Designing a minibinder for a D-alanyl-D-alanine carboxypeptidase

The binder covers a surface of loops, short helices and strands on a D-alanyl-D-alanine carboxypeptidase from Desulfocapsaceae, where tyrosines lie among serines and basic side chains. All structures and binding outcomes here are computed, and none has been checked by experiment.

Target sequence: MVIDGFYYIVPAPWAGNKIEAPALSSDSFRQVPAELTYNRTNIYVHSIALPPLLAMLDRAREDGVELLVESGYRSERYQRTIFKRMMAQGRIFTDIIRYVAPPGYSQHALGTAVDFHPSNWRFADTRAYAWLQENAAAFSFKETYSRSNKRNMPWEAWHWNYCGK

Starting binder, 77 residues: MSKEKTLEIQVNDNLTLYLVVEKDEEGEYDPLEASLKYKGEEEKPANGIVSLLDDDIVTDDAELEEWAEKKKKLFNQ

Backbone model:
């Protein structure tokens, strides 16, 4: 990939996990209700994903489990802007990609992925994660980077993708 | 390219959108940051909006205001 005229090789495991995001207009997205987001932030998902997301979160609440969305749609252009700014601040490309998907490799560019709070390793120890493992499939949500994932990606217990039609 | 502009968009009587944009090396305006100010509240970050702003490429300063005005529709839902 090229950033500010310099070429960067995208290494494994990212290299094997490129995301083919379709061209989407702003009309394709819906805002997640702020009360269902961490810190009441402006988060968007693809319109096809919002109804099953809301149904899943409602069912979790009925079962006494709180799920708060911390991340949703991030366009490839915005992901590139994030990278440019981090590198302009002096961060090294190989260090950035330890924590941030390169442009073209983030499932969030599909608009169907959400990260639940807390979007870190602690999520795996929550009742919310256990609940998702048992219930998310009924709403067509899958854990993309599960502990045993076939993508050679680190485990991300907080990252779930809508896989419905 | 270090020239940032802050666009102030009065979405409605109670809501103002602030967009920071910057012209890149190819001459296109890139949205960098977004924030929202609700009447009577502190301005707060709303960078999730930035991802919804990449459906048009704007290279002309005269077109920038028209492009920004079209973004009010994100709040009509």
């Amino acid at each position: 990939m090229v950033i500010d005229g310099f070429y960067y090789i995208v290494p494994a495991p990212w290299a094997g996990n490129k995301i083919e995001a379709p061209a989407l207009s702003s009309d394709s997205f819906r805002q997640v209700p702020a009360e269902l987001t961490y810190n009441r932030t402006n988060i968007y998902v693809h319109s096809i994903a919002l109804p099953p997301l809301l149904a899943m979160l409602d069912r979790a609440r009925e079962d006494g489990v709180e799920l708060l969305v911390e991340s949703g749609y991030r366009s490839e252009r915005y992901q590139r802007t994030i990278f440019k700014r981090m590198m302009a601040q002096g961060r090294i490309f190989t260090d950035i990609i330890r924590y941030v998907a390169p442009p073209g490799y983030s499932q969030h560019a599909l608009g169907t992925a959400v990260d639940f709070h807390p979007s870190n390793w602690r999520f795996a120890d929550t009742r919310a994660y256990a609940w998702l493992q048992e219930n998310a499939a009924a709403f067509s949500f899958k854990e993309t980077y599960s502990r045993s994932n076939k993508r050679n990606m680190p485990w991300e217990a907080w990252h779930w993708n809508y896989c419905g039609k | 390219m270090s020239k940032e502009k802050t666009l102030e968009i009065q979405v409605n009587d109670n809501l103002t959108l602030y967009l920071v944009v910057e012209k890149d090396e190819e001459g296109e305006y890139d949205p960098l940051e977004a924030s929202l100010k609700y009447k009577g509240e502190e301005e707060k970050p709303a960078n999730g909006i930035v991802s919804l702003l990449d459906d048009d490429i704007v290279t002309d300063d005269a077109e920038l205001e028209e492009w920004a005005e079209k973004k009010k529709k994100l709040f009509n839902q």

Each mutant is built on, and compared with, the best design so far, called the parent sequence. Substitutions are always in the binder.

What is the predicted consequence of S to A at position 51? This first-helix serine sits against target Y73, R74 and S75 and hydrogen bonds to the S75 backbone. Engagement is probably much weaker, and the mutant has no reliable docked structure. Alanine lacks the hydroxyl, which suggests that this hydrogen bond anchors the helix.

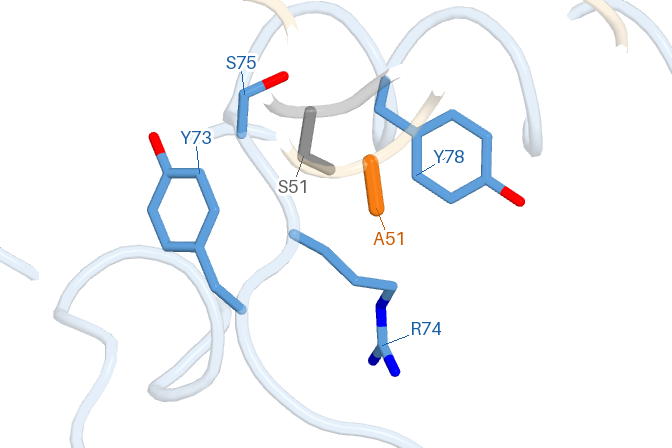
S to A at position 51 beside target Y73, R74, S75 and Y78, with the old side chain gray, the new one orange and the target blue. Each close-up shows one of several predicted models, with close polar atoms joined by dashes; a bond that most other predictions lack is treated as absent in the text.

If the binder carried P to Q at position 31, would it bind more strongly? The proline, in the third strand, only grazes target T81. No, binding is predicted to weaken, and the binder's placement becomes uncertain. So slight a contact does not explain the loss.

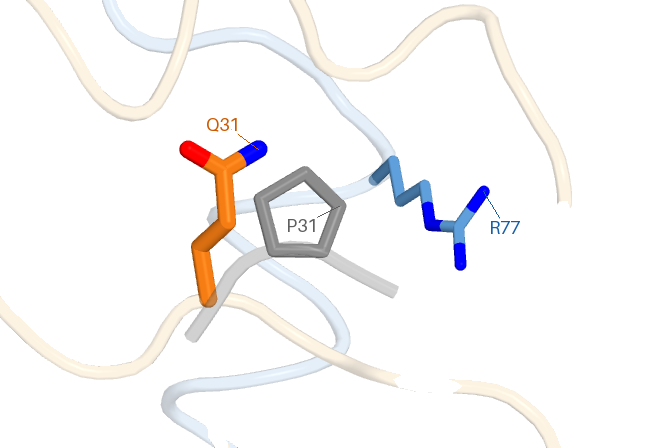
P to Q at position 31, with target R77.

Does E to Q at position 33 favour or disfavour binding? This third-strand glutamate lies against target R85 and forms a salt bridge with it. The prediction is that it does neither, so the parent sequence stays. Glutamine keeps no stable contact, but binder D30 gains a salt bridge to target K84, which may compensate.

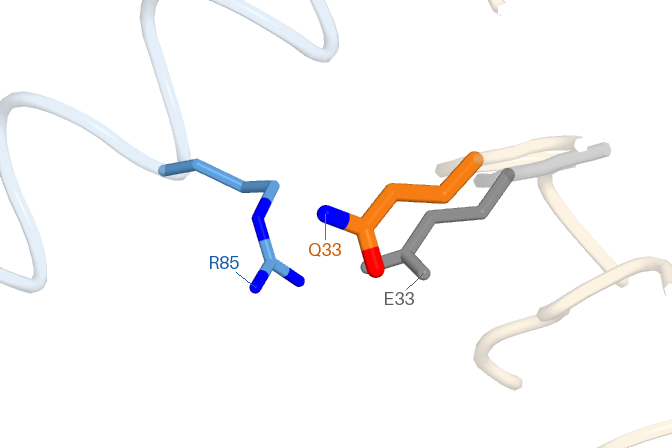
E to Q at position 33, with target R85.

How would you describe the impact of L to F at position 52? The leucine, in the first helix, nestles among target F29, Y44 and Y73. The predicted impact is negative, and no dependable binding arrangement emerges. A rigid, larger ring probably fits this aromatic cluster less well than leucine does.

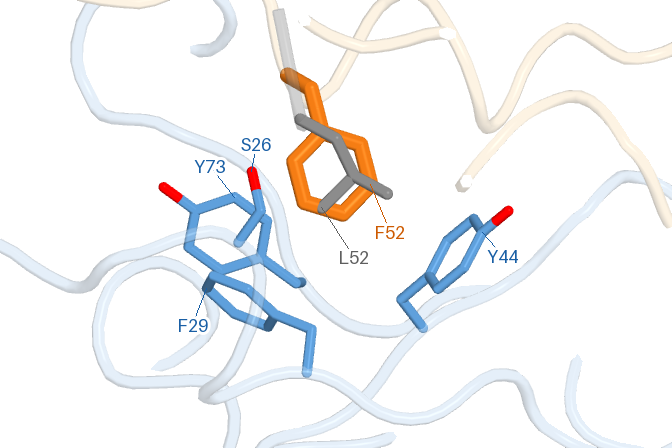
L to F at position 52, with target S26, F29, Y44 and Y73.

Would P to S at position 31 with D to Q at position 56 mature affinity? The proline brushes target T81, and the backbone of binder D56 hydrogen bonds to target R77. No, predicted affinity stays flat, and neither is kept. Serine skims target Y78 and T81, glutamine has no lasting contact, and binder D30 pairs with target K84. Proline therefore seems replaceable, at least in this combination.

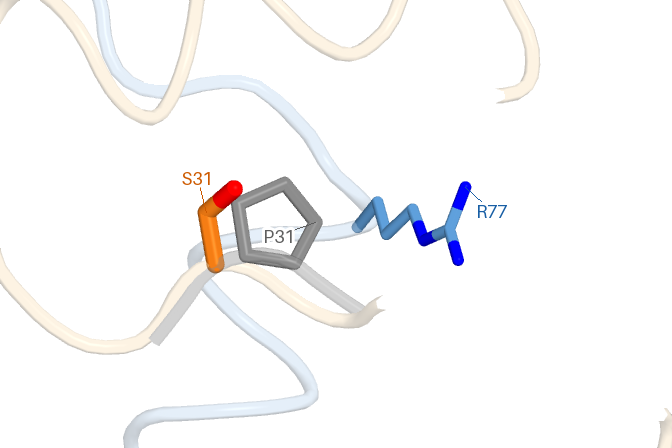
P to S at position 31, with target R77.

What should E to K at position 28 with I to G at position 57 do to engagement? The third-strand glutamate forms a salt bridge with target R77, which the loop isoleucine just reaches. Engagement is predicted to be much stronger, and this mutant becomes the parent sequence.

Neither new residue holds a stable target contact, but the interface rearranges. Binder E4 pairs with target R85, binder N47 meets target Y78, and binder L52 reaches target S26. Binder E25 is no longer near the like-charged target D4, and binder D56 gives up its backbone bond to R77. The pair may let the binder settle into a better position, though neither substitution can be credited alone.

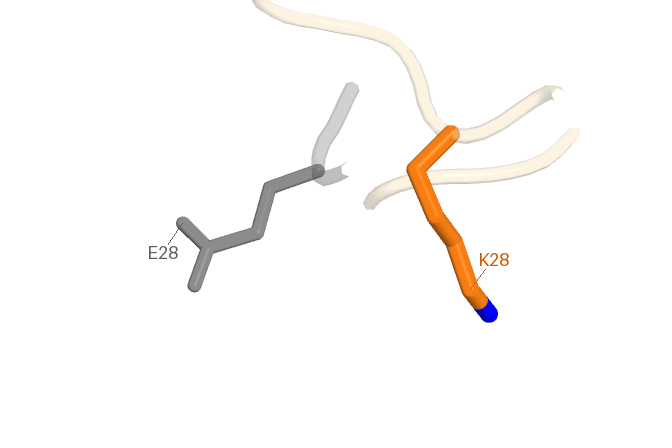
E to K at position 28, with the old binder laid onto the new pose and no target residue close enough to draw.

Would binding strengthen with N to S at position 47 and G to D at position 48? In the first helix, the asparagine rests on and hydrogen bonds to target Y78, while the glycine lightly touches target N42 and Y44. No, it is predicted to weaken greatly. Serine still meets Y78 but loses the hydrogen bond, and aspartate grazes target N42, I43, Y44, G72 and Y73. Both the lost bond and a charge in close quarters could contribute.

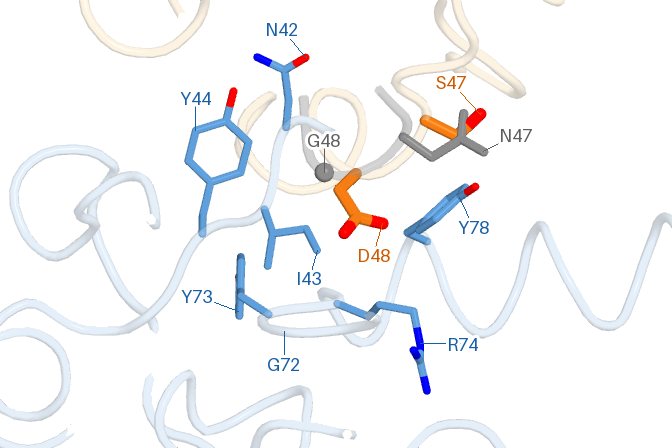
N to S at position 47 and G to D at position 48, with target N42, I43, Y44, G72, Y73, R74 and Y78.

Is L to F at position 74 favourable or unfavourable? This second-helix leucine lies on target Y44 and hydrogen bonds to it through the backbone. It is predicted to be neither, and is not adopted. Phenylalanine preserves both interactions and reaches target S26, while binder K73 comes near the like-charged target R30. There seems to be room for a ring, but no net reward.

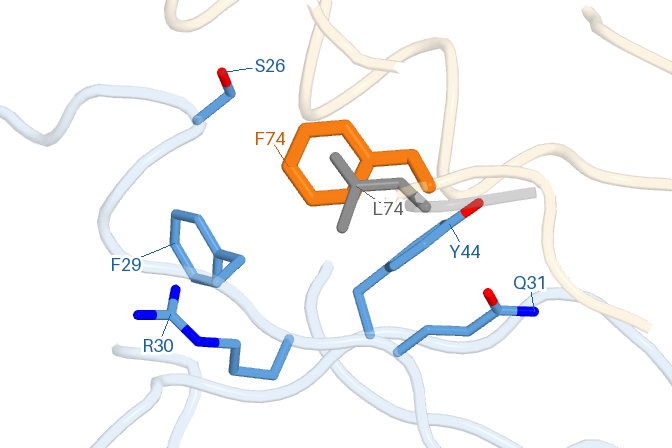
L to F at position 74, with target S26, F29, R30, Q31 and Y44.

What impact does N to S at position 47 have alone? In the parent sequence, the asparagine both touches and hydrogen bonds to target Y78. The computed effect is negative. Serine retains the touch but is probably too short to make the bond. The loss is smaller than in the double mutant, implying that aspartate at binder position 48 adds its own penalty.

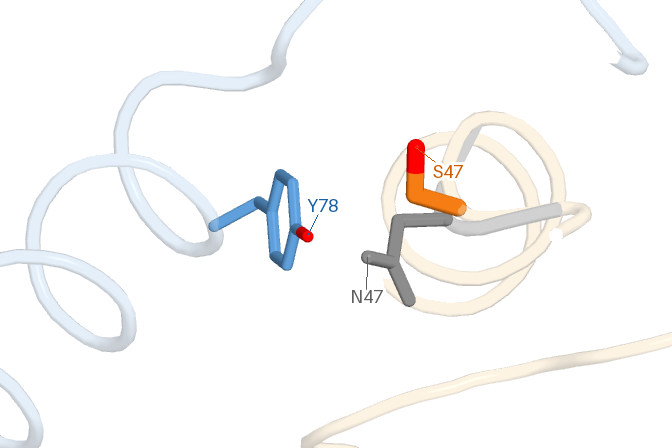
N to S at position 47, with target Y78.

Is D to N at position 54 an affinity-maturing change? This first-helix aspartate hydrogen bonds to target S75 and lies against target R77, forming a salt bridge. Yes, predicted affinity improves, and asparagine joins the parent sequence. The salt bridge goes, but the S75 bond and R77 packing remain, and a hydrogen bond to the backbone of target Y78 appears. That new bond, made by a neutral amide that can donate as well as accept, plausibly outweighs the lost charge pair.

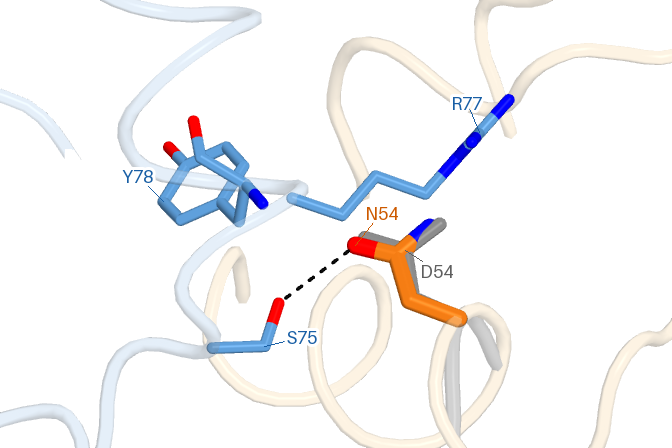
D to N at position 54, with target S75, R77 and Y78.

What follows for engagement from K to D at position 44? This binder loop lysine makes only glancing contact with target R40. Engagement is probably weaker. Aspartate finds no steady partner despite the nearby arginine, and the salt bridge from binder E22 to target K84 disappears. The cost may be indirect, since the local contacts do not explain it.

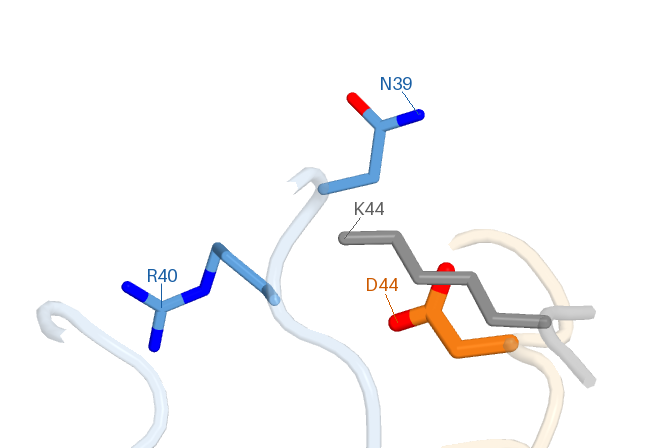
K to D at position 44, with target N39 and R40.

If the binder carried K to V at position 44 and A to S at position 46, would it bind more tightly? In this loop, the lysine skims target R40 and the alanine rests on target N42. No, predicted binding stays about the same, and the parent sequence stands. Valine settles on target T41, and serine adds a hydrogen bond to N42. These contacts may be too exposed to solvent to add much.

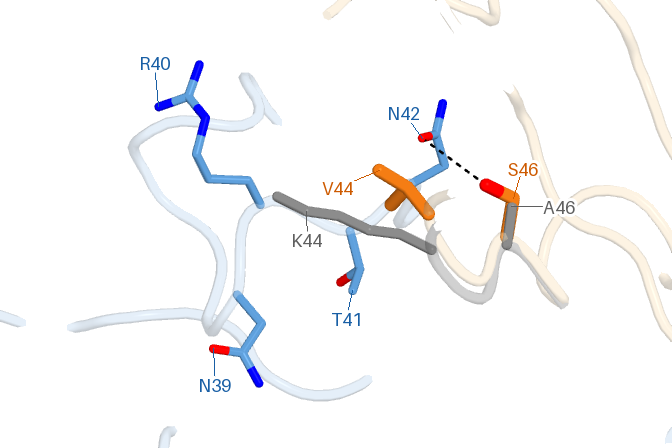
K to V at position 44 and A to S at position 46, with target N39, R40, T41 and N42.

Does E to Y at position 4 with Q to R at position 77 help or hinder binding? The first-strand glutamate forms a salt bridge with target R85, and the terminal glutamine grazes target A34 and R40. The pair is predicted to hinder it severely. Arginine hydrogen bonds to target N42, but tyrosine holds no stable contact. Binder E22, L32 and E33 also lose contacts with target K84, T81 and R85, respectively. The grip on that target helix apparently loosens, though the blame cannot be divided.

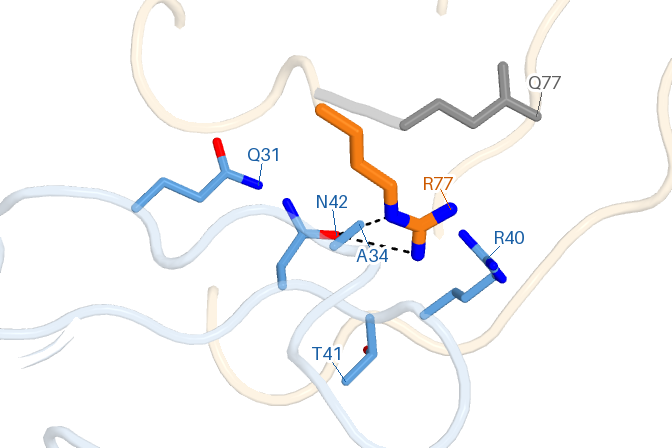
Q to R at position 77, with target Q31, A34, R40, T41 and N42.

How does L to F at position 32 affect binding? This third-strand leucine fits against target T81 and R85. The predicted effect is strongly negative. Phenylalanine keeps only R85, binder E33 loses its hold on that arginine, and binder E22 switches to it from target K84. Binder D30 gains a hydrogen bond to T81, but binder E25 again approaches the like-charged target D4. The ring probably disturbs how the sheet sits on the target helix.

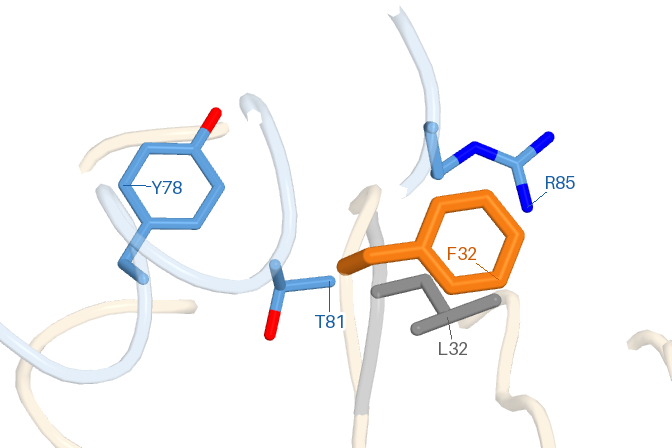
L to F at position 32, with target Y78, T81 and R85.

Would G to Y at position 48 with L to S at position 74 mature affinity? The glycine lies just within reach of target N42 and Y44, and the leucine covers Y44 and bonds to it through the backbone. No, predicted affinity erodes sharply, leaving no trustworthy docked structure. Tyrosine may crowd the interface, and serine may leave Y44 poorly covered.

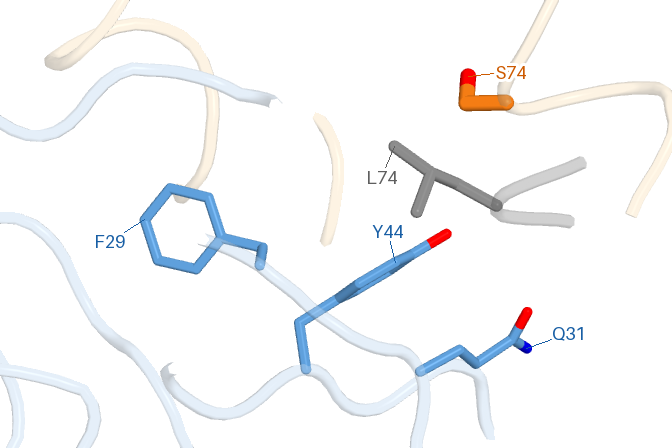
L to S at position 74, with target F29, Q31 and Y44.

What is the expected consequence of G to L at position 48? The parent's glycine has only faint contact with target N42 and Y44. Engagement is probably far weaker, and the binder cannot be placed with confidence. Together with the aspartate and tyrosine mutants, this suggests that the helix approaches the target too closely here for a sizeable side chain.

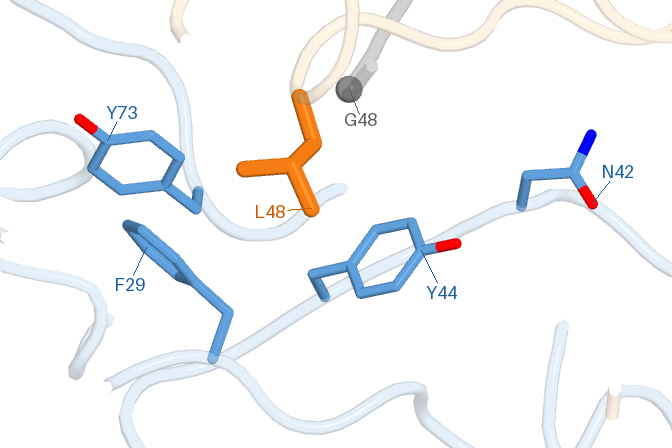
G to L at position 48, with target F29, N42, Y44 and Y73.

Would binding get stronger with D to M at position 55 and L to Y at position 74? The first-helix aspartate contacts target L24, S25 and Y73 and hydrogen bonds to Y73, while the leucine sits on target Y44. No, a large weakening is predicted. Methionine spreads onto target S26 and F29 but loses the hydrogen bond. Tyrosine still lies on Y44, but trades the backbone bond for one to the F29 backbone. Binder L52 leaves Y73, and binder N76 loses its backbone bond to target Q31. The bulkier pair may displace its neighbours, though neither change is tested alone.

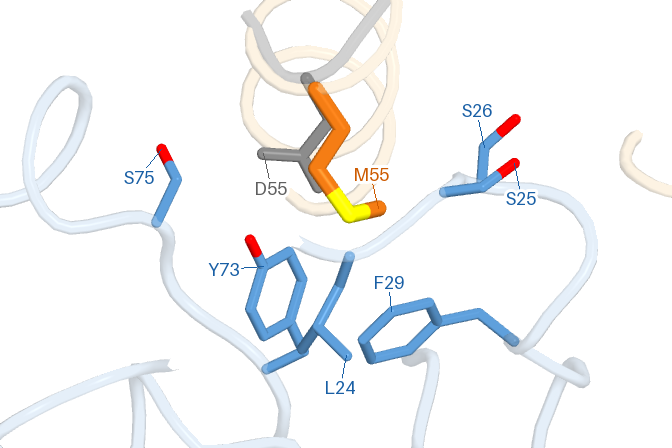
D to M at position 55, with target L24, S25, S26, F29, Y73 and S75.

The best design overall carries E to K at position 28, D to N at position 54 and I to G at position 57. Its interface is confidently modelled, and it is predicted to bind far better than the start.

Final binder: MSKEKTLEIQVNDNLTLYLVVEKDEEGKYDPLEASLKYKGEEEKPANGIVSLLNDDGVTDDAELEEWAEKKKKLFNQ

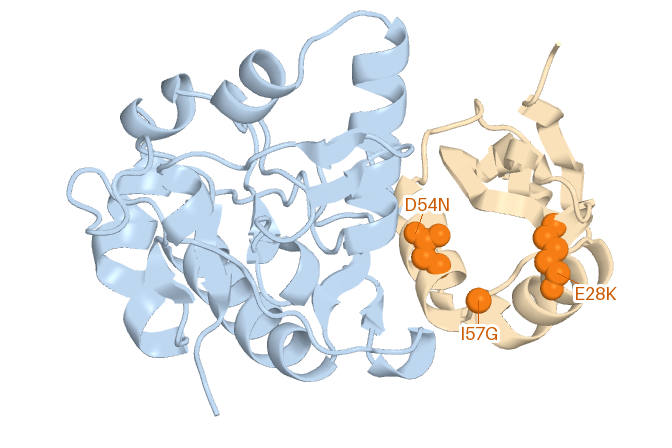
The final complex, with the target pale blue, the binder pale orange and side chains that differ from the start as orange spheres.

What does this target want from a binder? The predictions favour a closely fitted first helix. On the binder, that means a hydroxyl at 51 for the target S75 backbone, asparagines at 47 and 54 for target Y78 and S75, glycine at 48, and leucine at 52 for target F29, Y44 and Y73. Binder D55 supplies a hydrogen bond to Y73, and position 74 suits leucine or phenylalanine against Y44.

Along the binder's sheet, the predictions favour leucine at 32, with acidic E4, E22 and D30 facing target R85, K84 and R77, although those charges are not tested singly. They also favour lysine at 28 together with glycine at 57. The predictions argue against bulk at binder position 48, phenylalanine at 32 or 52, aspartate at 44 and glutamine at 31, and against assuming that every salt bridge or added contact raises predicted affinity.